The surface this nanobody covers is mostly beta strand, bordered by loops and a short stretch of helix. It belongs to UPF0235 protein ENN05_02685, from a Deltaproteobacteria bacterium. All structures and binding outcomes here are predictions, with no affinity measurements behind them.

Target sequence: MWIRGSNDSTIVECRIHPNSSRDSIDGIKEDRLCVRLSAPPIEGRANKALIRFFSKQLHLAKARITIIQGEKSRIKVLCLEGIGTEEVLSGLSITL

Starting nanobody: EVQLVESGGGLVQAGGSLRLSCVASGINISGRLMAWYRQPPGNERDWVATIVGNETFYADSVKGRFTVSRDNAKNTLYLQMNSLEPEDTATYYCWDKRRNIWGQGTLVTVSS

Computed backbone of the complex, before any changes:
């Protein structure tokens, strides 16, 4: 499942679409959270934009957001420290 | 000085087990996001497992075979590796997110 964890930390599996008109959630496809980013498809810039997007949406410090897999891939795994799965779903406005 | 030192690597036959240790000094590892990565010969470093607080997460390739844990009293992170396969051959590294520091690595070789 694209979201895993408990009350203390959450893992999210994402698929990234850079060069979009704005930063937004584009739903869940193939059991991955689809994220649109306005940043160009240059790995380092897209990674920074992704971290900033989650930080803003979840009110979570950027230091608590880690790309643990897929640094050079459009399929990424994020670890979100100090936030549980229910709070993540609420912050992203996702109903399961 | 902050330092991570891995140990426990070696040569093992397929199907065998090893336990890796990562002894930390200069930091208290309790609760921190720490991870194991591995670098197969001639390849890039790949994520293996993460521990944060009391929660653990695993790459699909090792799930059910590997277990990450820590002993706060010994300031040591562990990776228990069971049912080892030749594809698990790699140098294994311990990583601390907060300080962004790596150990020197410990070599695991799995032979048929």
């Amino acid at each position: 499942m694209w979201i895993r964890g408990s009350n203390d930390s959450t893992i999210v599996e994402c698929r990234i679409h850079p060069n979009s008109s704005r930063d937004s959630i584009d739903g869940i496809k193939e059991d991955r959270l689809c994220v649109r980013l306005s940043a160009p498809p240059i790995e380092g810039r897209a990674n920074k934009a992704l971290i900033r997007f989650f930080s803003k949406q979840l009110h979570l410090a950027k230091a608590r957001i880690t790309i643990i897999q897929g640094e050079k891939s459009r399929i990424k795994v994020l670890c979100l420290e100090g936030i549980g799965t229910e709070e993540v779903l609420s912050g992203l406005s996702i109903t399961l | 000085e902050v330092q991570l030192v891995e140990s426990g690597g070696g040569l093992v036959q397929a199907g065998g087990s090893l336990r890796l240790s990562c002894v930390a000094s200069g930091i208290n590892i309790s609760g921190r996001l720490m991870a194991w990565y591995r670098q197969p010969p001639g390849n890039e470093r790949d994520w293996v497992a993460t521990i944060v607080g009391n929660e653990t997460f695993y790459a699909d390739s090792v799930k059910g075979r590997f277990t990450v844990s820590r002993d706060n009293a010994k300031n040591t992170l562990y990776l228990q590796m069971n049912s080892l396969e030749p594809e698990d051959t790699a140098t294994y590294y311990c990583w601390d997110k907060r300080r962004n520091i790596w150990g020197q690595g410990t070599l695991v070789t799995v032979s048929s």

Numbering runs sequentially along each chain, without an antibody scheme, and residues belong to the nanobody unless labelled as the target's. Each variant is compared with its parent, the best design up to that point.

## Valine at 57

The first variant has valine in place of Phe57, a CDR2 residue whose ring rests against target Gly5 and Ile11. Predicted affinity decreases sharply. No reliable bound arrangement emerges, perhaps because valine is too short to cover the same patch.

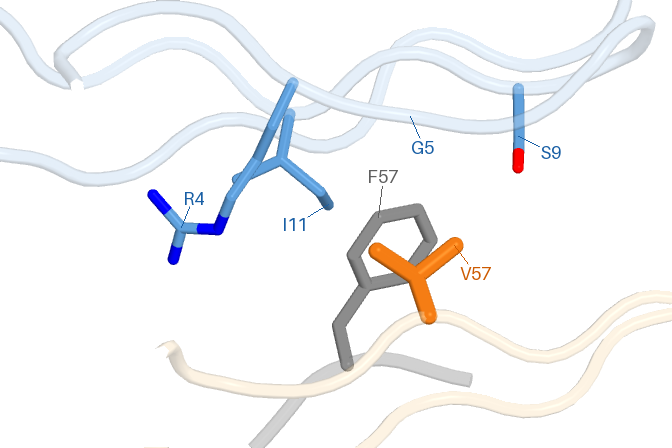
Valine (new, orange) in place of Phe57 (old, gray), with target Arg4, Gly5, Ser9 and Ile11 in blue. Only one of the repeated predictions is pictured each time, with dashes for its possible hydrogen bonds; the discussion ignores those that don't recur across predictions.

## Threonine at 57

Threonine in place of Phe57 alters the same contact with target Gly5 and Ile11. This variant is predicted to bind far worse and cannot be placed with confidence. Threonine is about valine's size, and its hydroxyl apparently cannot make up for the ring.

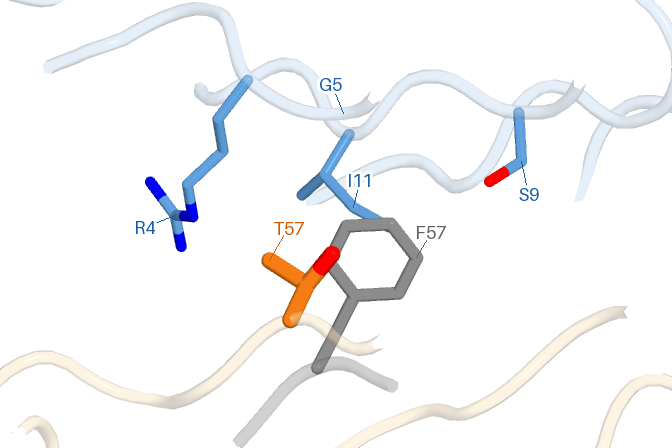
Threonine in place of Phe57, beside target Gly5 and Ile11.

## Serine at 32

In CDR1, serine in place of Arg32 changes a residue with no consistent target contact. The modelled interaction gets much stronger, and this becomes the parent. Ser32 has no regular partner either, but Lys97 in CDR3 gains a salt bridge to target Glu81, suggesting an indirect benefit.

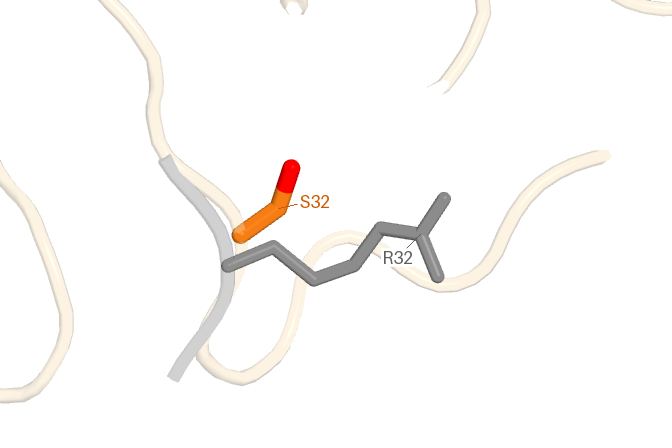
Serine in place of Arg32, with no target residue close enough to draw.

## Glycine at 55

Glycine in place of Glu55 removes a side chain lying against target Asp8 and Ser9. The glutamate hydrogen-bonds to target Ser6 and the Ser9 backbone, but shares the aspartate's negative charge. Predicted affinity increases, and the mutation is kept.

Gly55 only grazes target Ser6 and Asn7, while Thr56 gains a backbone hydrogen bond to target Ser6 and Phe57 reaches target Ser6 and Thr10. Losing the side chain probably lets CDR2 settle closer, besides easing repulsion.

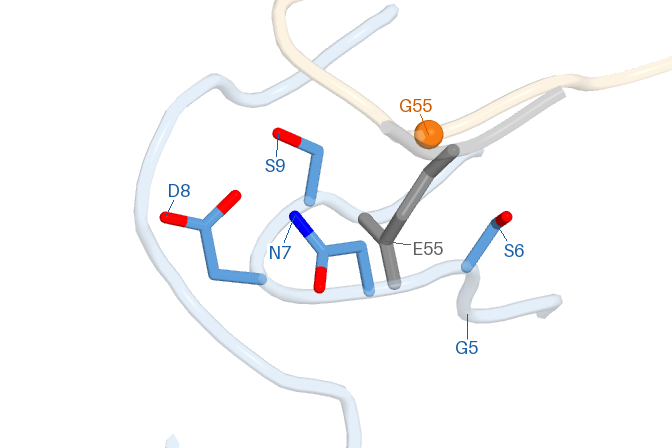
Glycine in place of Glu55, beside target Ser6, Asp8 and Ser9.

## Lysine at 57

Next comes lysine in place of Phe57, whose ring now spans target Gly5, Ser6, Ser9, Thr10 and Ile11. The result is expected to be a much weaker binder, with no dependable docking position. A flexible, charged chain is probably a poor substitute for a flat ring.

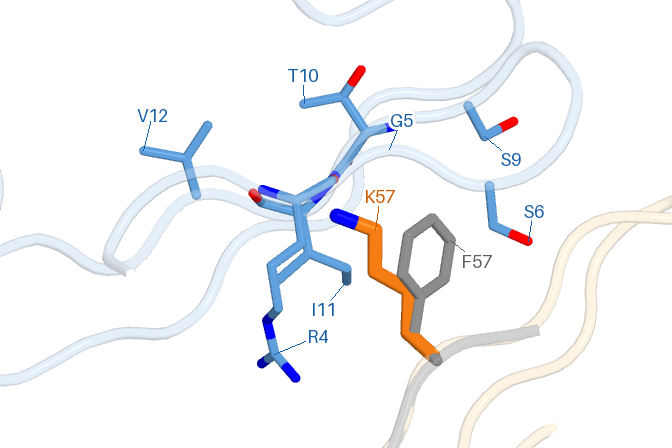
Lysine in place of Phe57, overlaid on the parent's pose near target Gly5, Ser6 and Ile11.

## Aspartate at 100

Aspartate in place of Asn100 adds charge at a CDR3 position with no lasting target contact. Predicted affinity is essentially unchanged, so the parent stays. The aspartate finds no partner either.

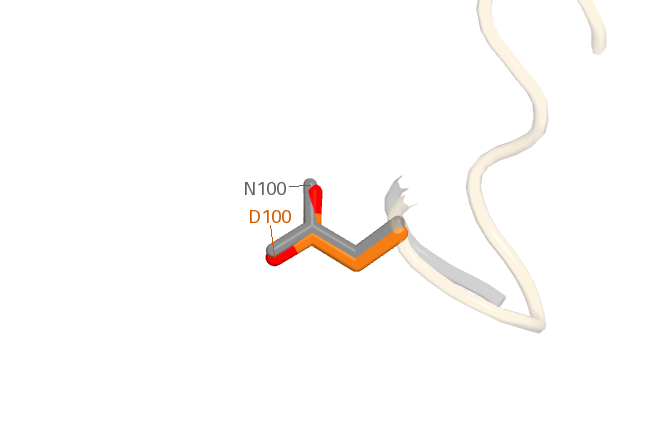
Aspartate in place of Asn100, with no target residue in drawing range.

## Glutamine at 33, leucine at 55

This variant combines glutamine in place of Leu33, which touches target Cys79 and Glu81, with leucine in place of Gly55, which skims target Ser6 and Asn7. The modelled interaction gets far weaker, and the complex is poorly defined. Added polarity at 33 or added bulk at 55 could be responsible.

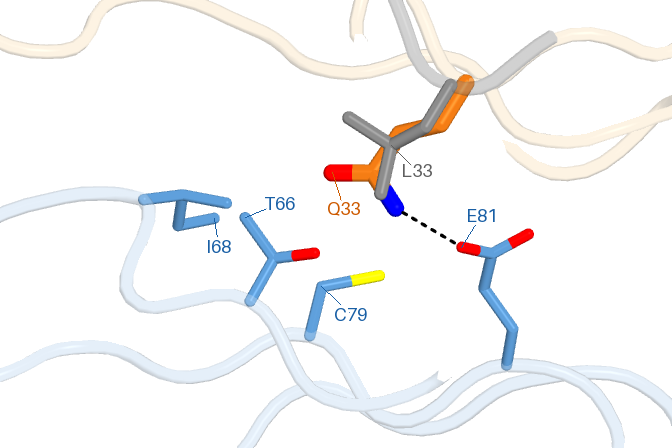
Glutamine in place of Leu33, near target Thr66, Cys79 and Glu81.

## Asparagine at 57, leucine at 95

Asparagine in place of Phe57 changes the ring covering target Gly5, Ser6 and Ser9 through Ile11, while leucine in place of Trp95 changes the one against target Thr66. Predicted affinity decreases steeply, leaving no convincing pose. Lost aromatic packing is a likely cause, though the two effects cannot be separated.

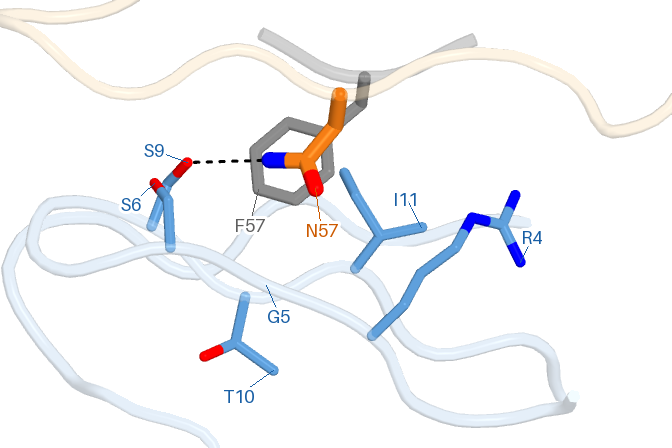
Asparagine in place of Phe57, near target Gly5, Ser6 and Ile11.

## Threonine at 28

Threonine in place of Asn28 alters a CDR1 residue without a regular target partner. The variant is predicted to bind about as well as the parent and is not kept. Thr28 likewise makes no sustained contact.

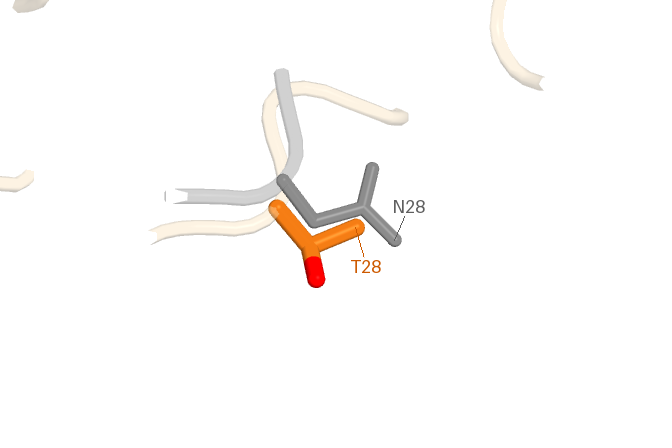
Threonine in place of Asn28, with no target residue near enough to show.

## Arginine at 53, aspartate at 100

Arginine in place of Gly53 arrives with aspartate in place of Asn100; neither old residue consistently touches the target. The pair is predicted to bind better, and both mutations carry forward.

Neither new residue makes a steady contact, but Asn54 now touches and hydrogen-bonds to target Asp8, and Leu33 reaches target Thr66. Meanwhile, Trp47 loses a backbone hydrogen bond with target Gln69, and Lys97 its salt bridge to target Glu81. Since Asp100 alone changes little, Arg53 is the likelier contributor, perhaps by reshaping CDR2 or bringing positive charge toward target Asp8.

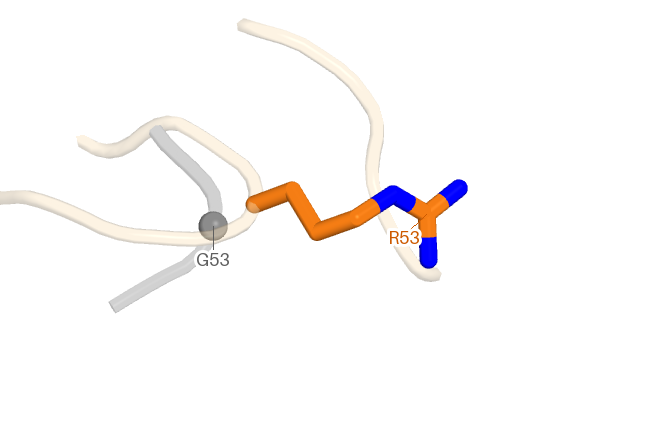
Arginine in place of Gly53, with no target residue close enough to draw.

## Tyrosine at 33, serine at 56

Tyrosine in place of Leu33 enlarges the side chain against target Thr66, Cys79 and Glu81. Serine in place of Thr56 trims a residue whose backbone bonds to target Ser6. Together they are expected to give a far weaker binder, with no clear binding geometry. Tyrosine may crowd its site, but serine could also contribute.

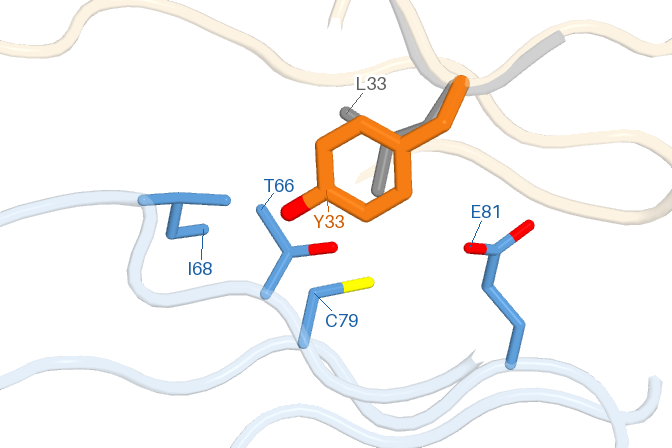
Tyrosine in place of Leu33, overlaid on the parent's pose near target Thr66, Cys79 and Glu81.

## Tyrosine at 57, phenylalanine at 58

Tyrosine in place of Phe57 adds a hydroxyl to the ring contacting target Gly5, Ser6, Ser9, Thr10, Ile11 and Cys79. Phenylalanine in place of Tyr58 removes one from a residue whose backbone bonds to target Arg4. Predicted affinity decreases greatly.

Phe58 keeps that bond. Tyr57 hydrogen-bonds to target Ser9 but loses target Ser6, Thr10 and Cys79, and Thr56 loses its bond to target Ser6. The new hydrogen bonds may come at the cost of a snug fit.

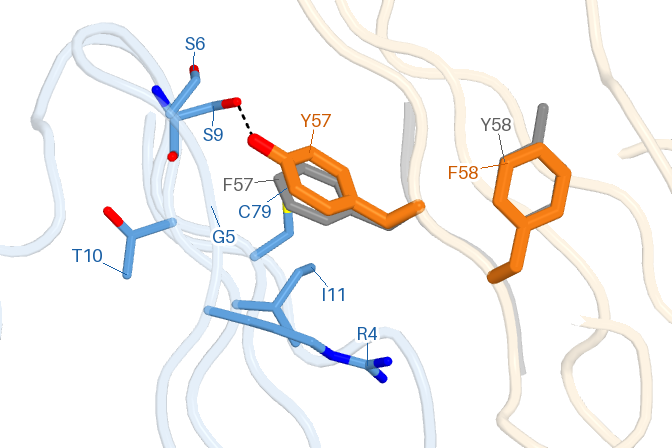
Tyrosine in place of Phe57 and phenylalanine in place of Tyr58, near target Arg4, Ser9 and Ile11.

## Lysine at 55

Lysine in place of Gly55 puts a long, positive side chain where glycine brushes target Ser6 and Asn7. The modelled interaction gets much weaker, and the nanobody's placement becomes uncertain. Even with target Asp8 nearby, space or backbone flexibility seems to matter more than complementary charge.

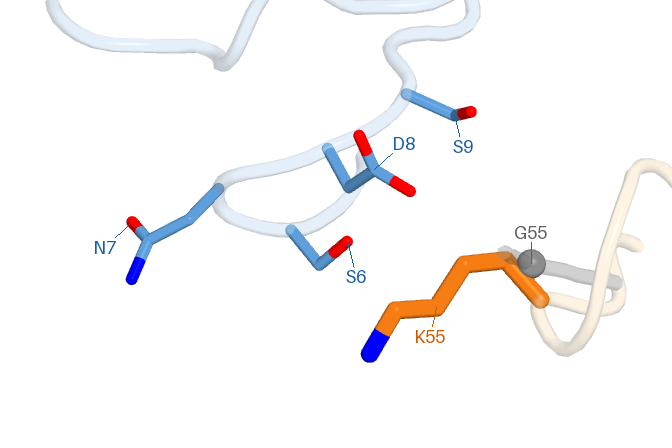
Lysine in place of Gly55, beside target Ser6, Asn7 and Asp8.

## Phenylalanine at 56

With phenylalanine in place of Thr56, a ring joins the backbone that bonds to target Ser6. This variant is predicted to bind worse. That bond disappears, along with the packing of Leu33, Asn54 and Phe57 against target Thr66, Asp8 and Cys79, respectively. Arg53 gains a salt bridge to target Asp8, but the bulky ring probably unsettles the loop.

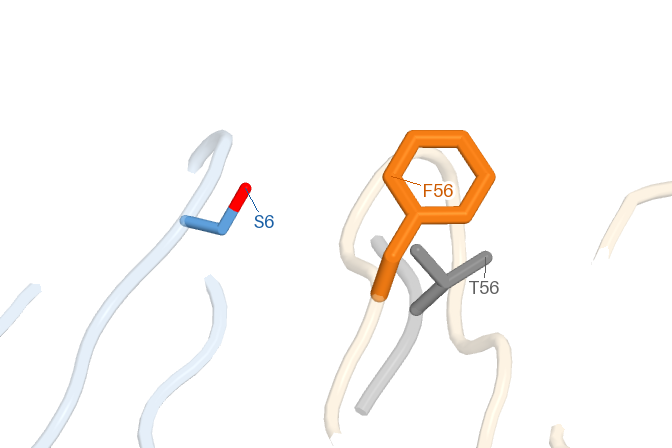
Phenylalanine in place of Thr56, beside target Ser6.

## Isoleucine at 33

Isoleucine in place of Leu33 moves the branch point of the side chain touching target Thr66, Cys79 and Glu81. Predicted affinity decreases sharply. Ile33 retains only target Glu81, although Asn54 gains packing and a hydrogen bond with target Asn7. Since both side chains are hydrophobic and equal in size, shape is the likely issue.

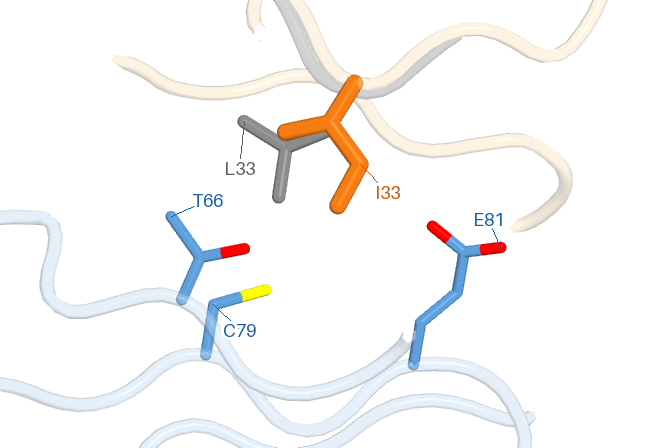
Isoleucine in place of Leu33, near target Thr66, Cys79 and Glu81.

## Threonine at 54, glutamate at 55

Threonine in place of Asn54 changes the partner of target Asp8, while glutamate in place of Gly55 restores the original residue beside target Ser6 and Asn7. A much weaker binder is expected.

Thr54 loses contact, and Glu55 regains its hydrogen bonds but again faces target Asp8's like charge. Thr56 and Phe57 both let go of target Ser6. Gains elsewhere, including the Lys97 salt bridge, apparently cannot offset the poorer loop fit.

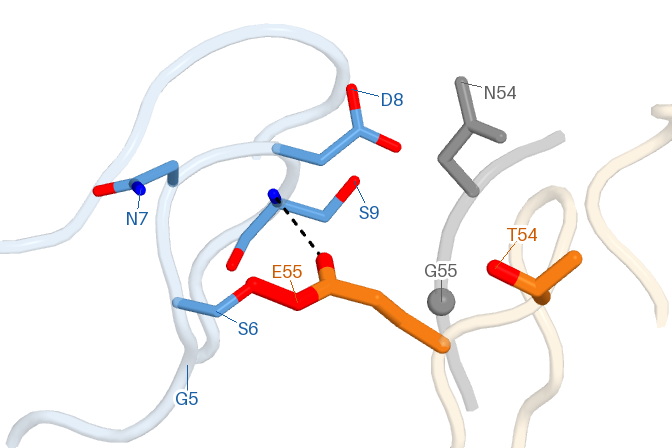
Threonine in place of Asn54 and glutamate in place of Gly55, near target Ser6, Asp8 and Ser9.

## Leucine at 55

Leucine in place of Gly55 now appears alone, at the light contact with target Ser6 and Asn7. It is predicted to bind far worse. Leu55 lies against target Ser6, Asp8 and Ser9, and Arg53 forms a salt bridge with that aspartate. However, Asn54 loses target Asp8 and Leu33 loses target Thr66, suggesting that bulk here displaces more useful contacts.

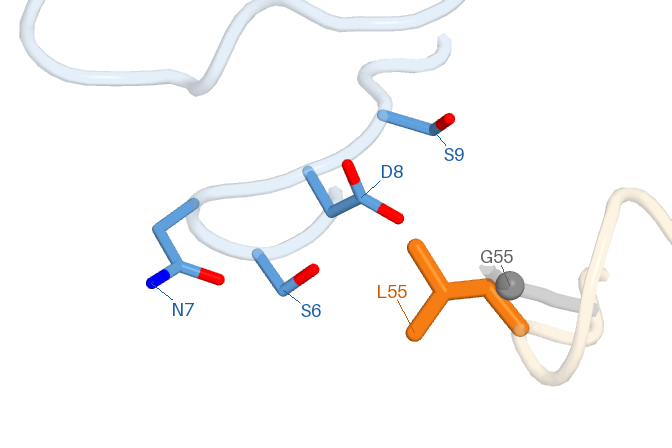
Leucine in place of Gly55, beside target Ser6, Asp8 and Ser9.

## Threonine at 28, glutamate at 55

Threonine in place of Asn28, which lacks a steady contact, accompanies glutamate in place of Gly55, which skims target Ser6 and Asn7. The modelled interaction gets weaker. Glu55 bonds to target Ser6 and presses against target Asp8, which Asn54 releases. With Thr28 neutral in an earlier parent, glutamate's bulk and charge are the likelier cause.

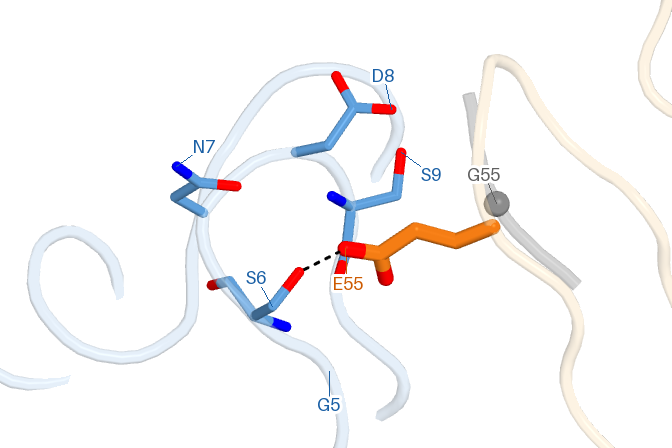
Glutamate in place of Gly55, beside target Ser6, Asn7 and Asp8.

## Phenylalanine at 58

Here the sole mutation is phenylalanine in place of Tyr58, whose backbone bonds to target Arg4. Predicted affinity holds about level, and the parent stays. The bond survives, as it needs no side-chain hydroxyl, and Trp47 gains contact with target Ile11. This points to Tyr57 as the costly half of the earlier pair.

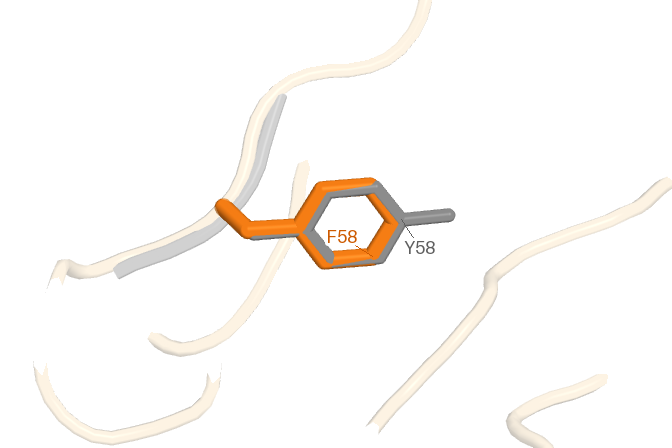
Phenylalanine in place of Tyr58, with no target residue in drawing range.

## What this target wants

The best design overall has serine in place of Arg32, arginine in place of Gly53, glycine in place of Glu55 and aspartate in place of Asn100. It is predicted to bind far better than the start, with a confidently modelled interface.

Final nanobody: EVQLVESGGGLVQAGGSLRLSCVASGINISGSLMAWYRQPPGNERDWVATIVRNGTFYADSVKGRFTVSRDNAKNTLYLQMNSLEPEDTATYYCWDKRRDIWGQGTLVTVSS

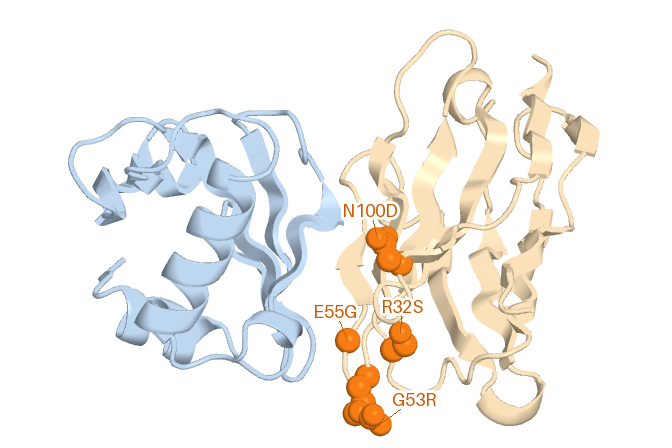
The final complex, with the target pale blue, the nanobody pale orange and side chains that differ from the start as orange spheres.

The predictions favor two closely fitted hydrophobic residues: phenylalanine at 57, over the target patch around Gly5 and Ile11, and leucine at 33, against target Thr66, Cys79 and Glu81. Around them, Tyr37 and Trp47 meet target Ile68, Trp95 and Lys97 meet target Thr66, and Asp60 forms a salt bridge with target Arg4, though none of these is varied alone.

In CDR2, the predictions favor glycine at 55, which seems to leave room for Asn54 to reach target Asp8 and for the Thr56 backbone to bond to target Ser6. Serine at 32 and probably arginine at 53 help without steady contacts of their own. The changes to avoid are small or polar replacements at 57, altered branching at 33, a bulky ring at 56, and large side chains at 55, whatever their charge.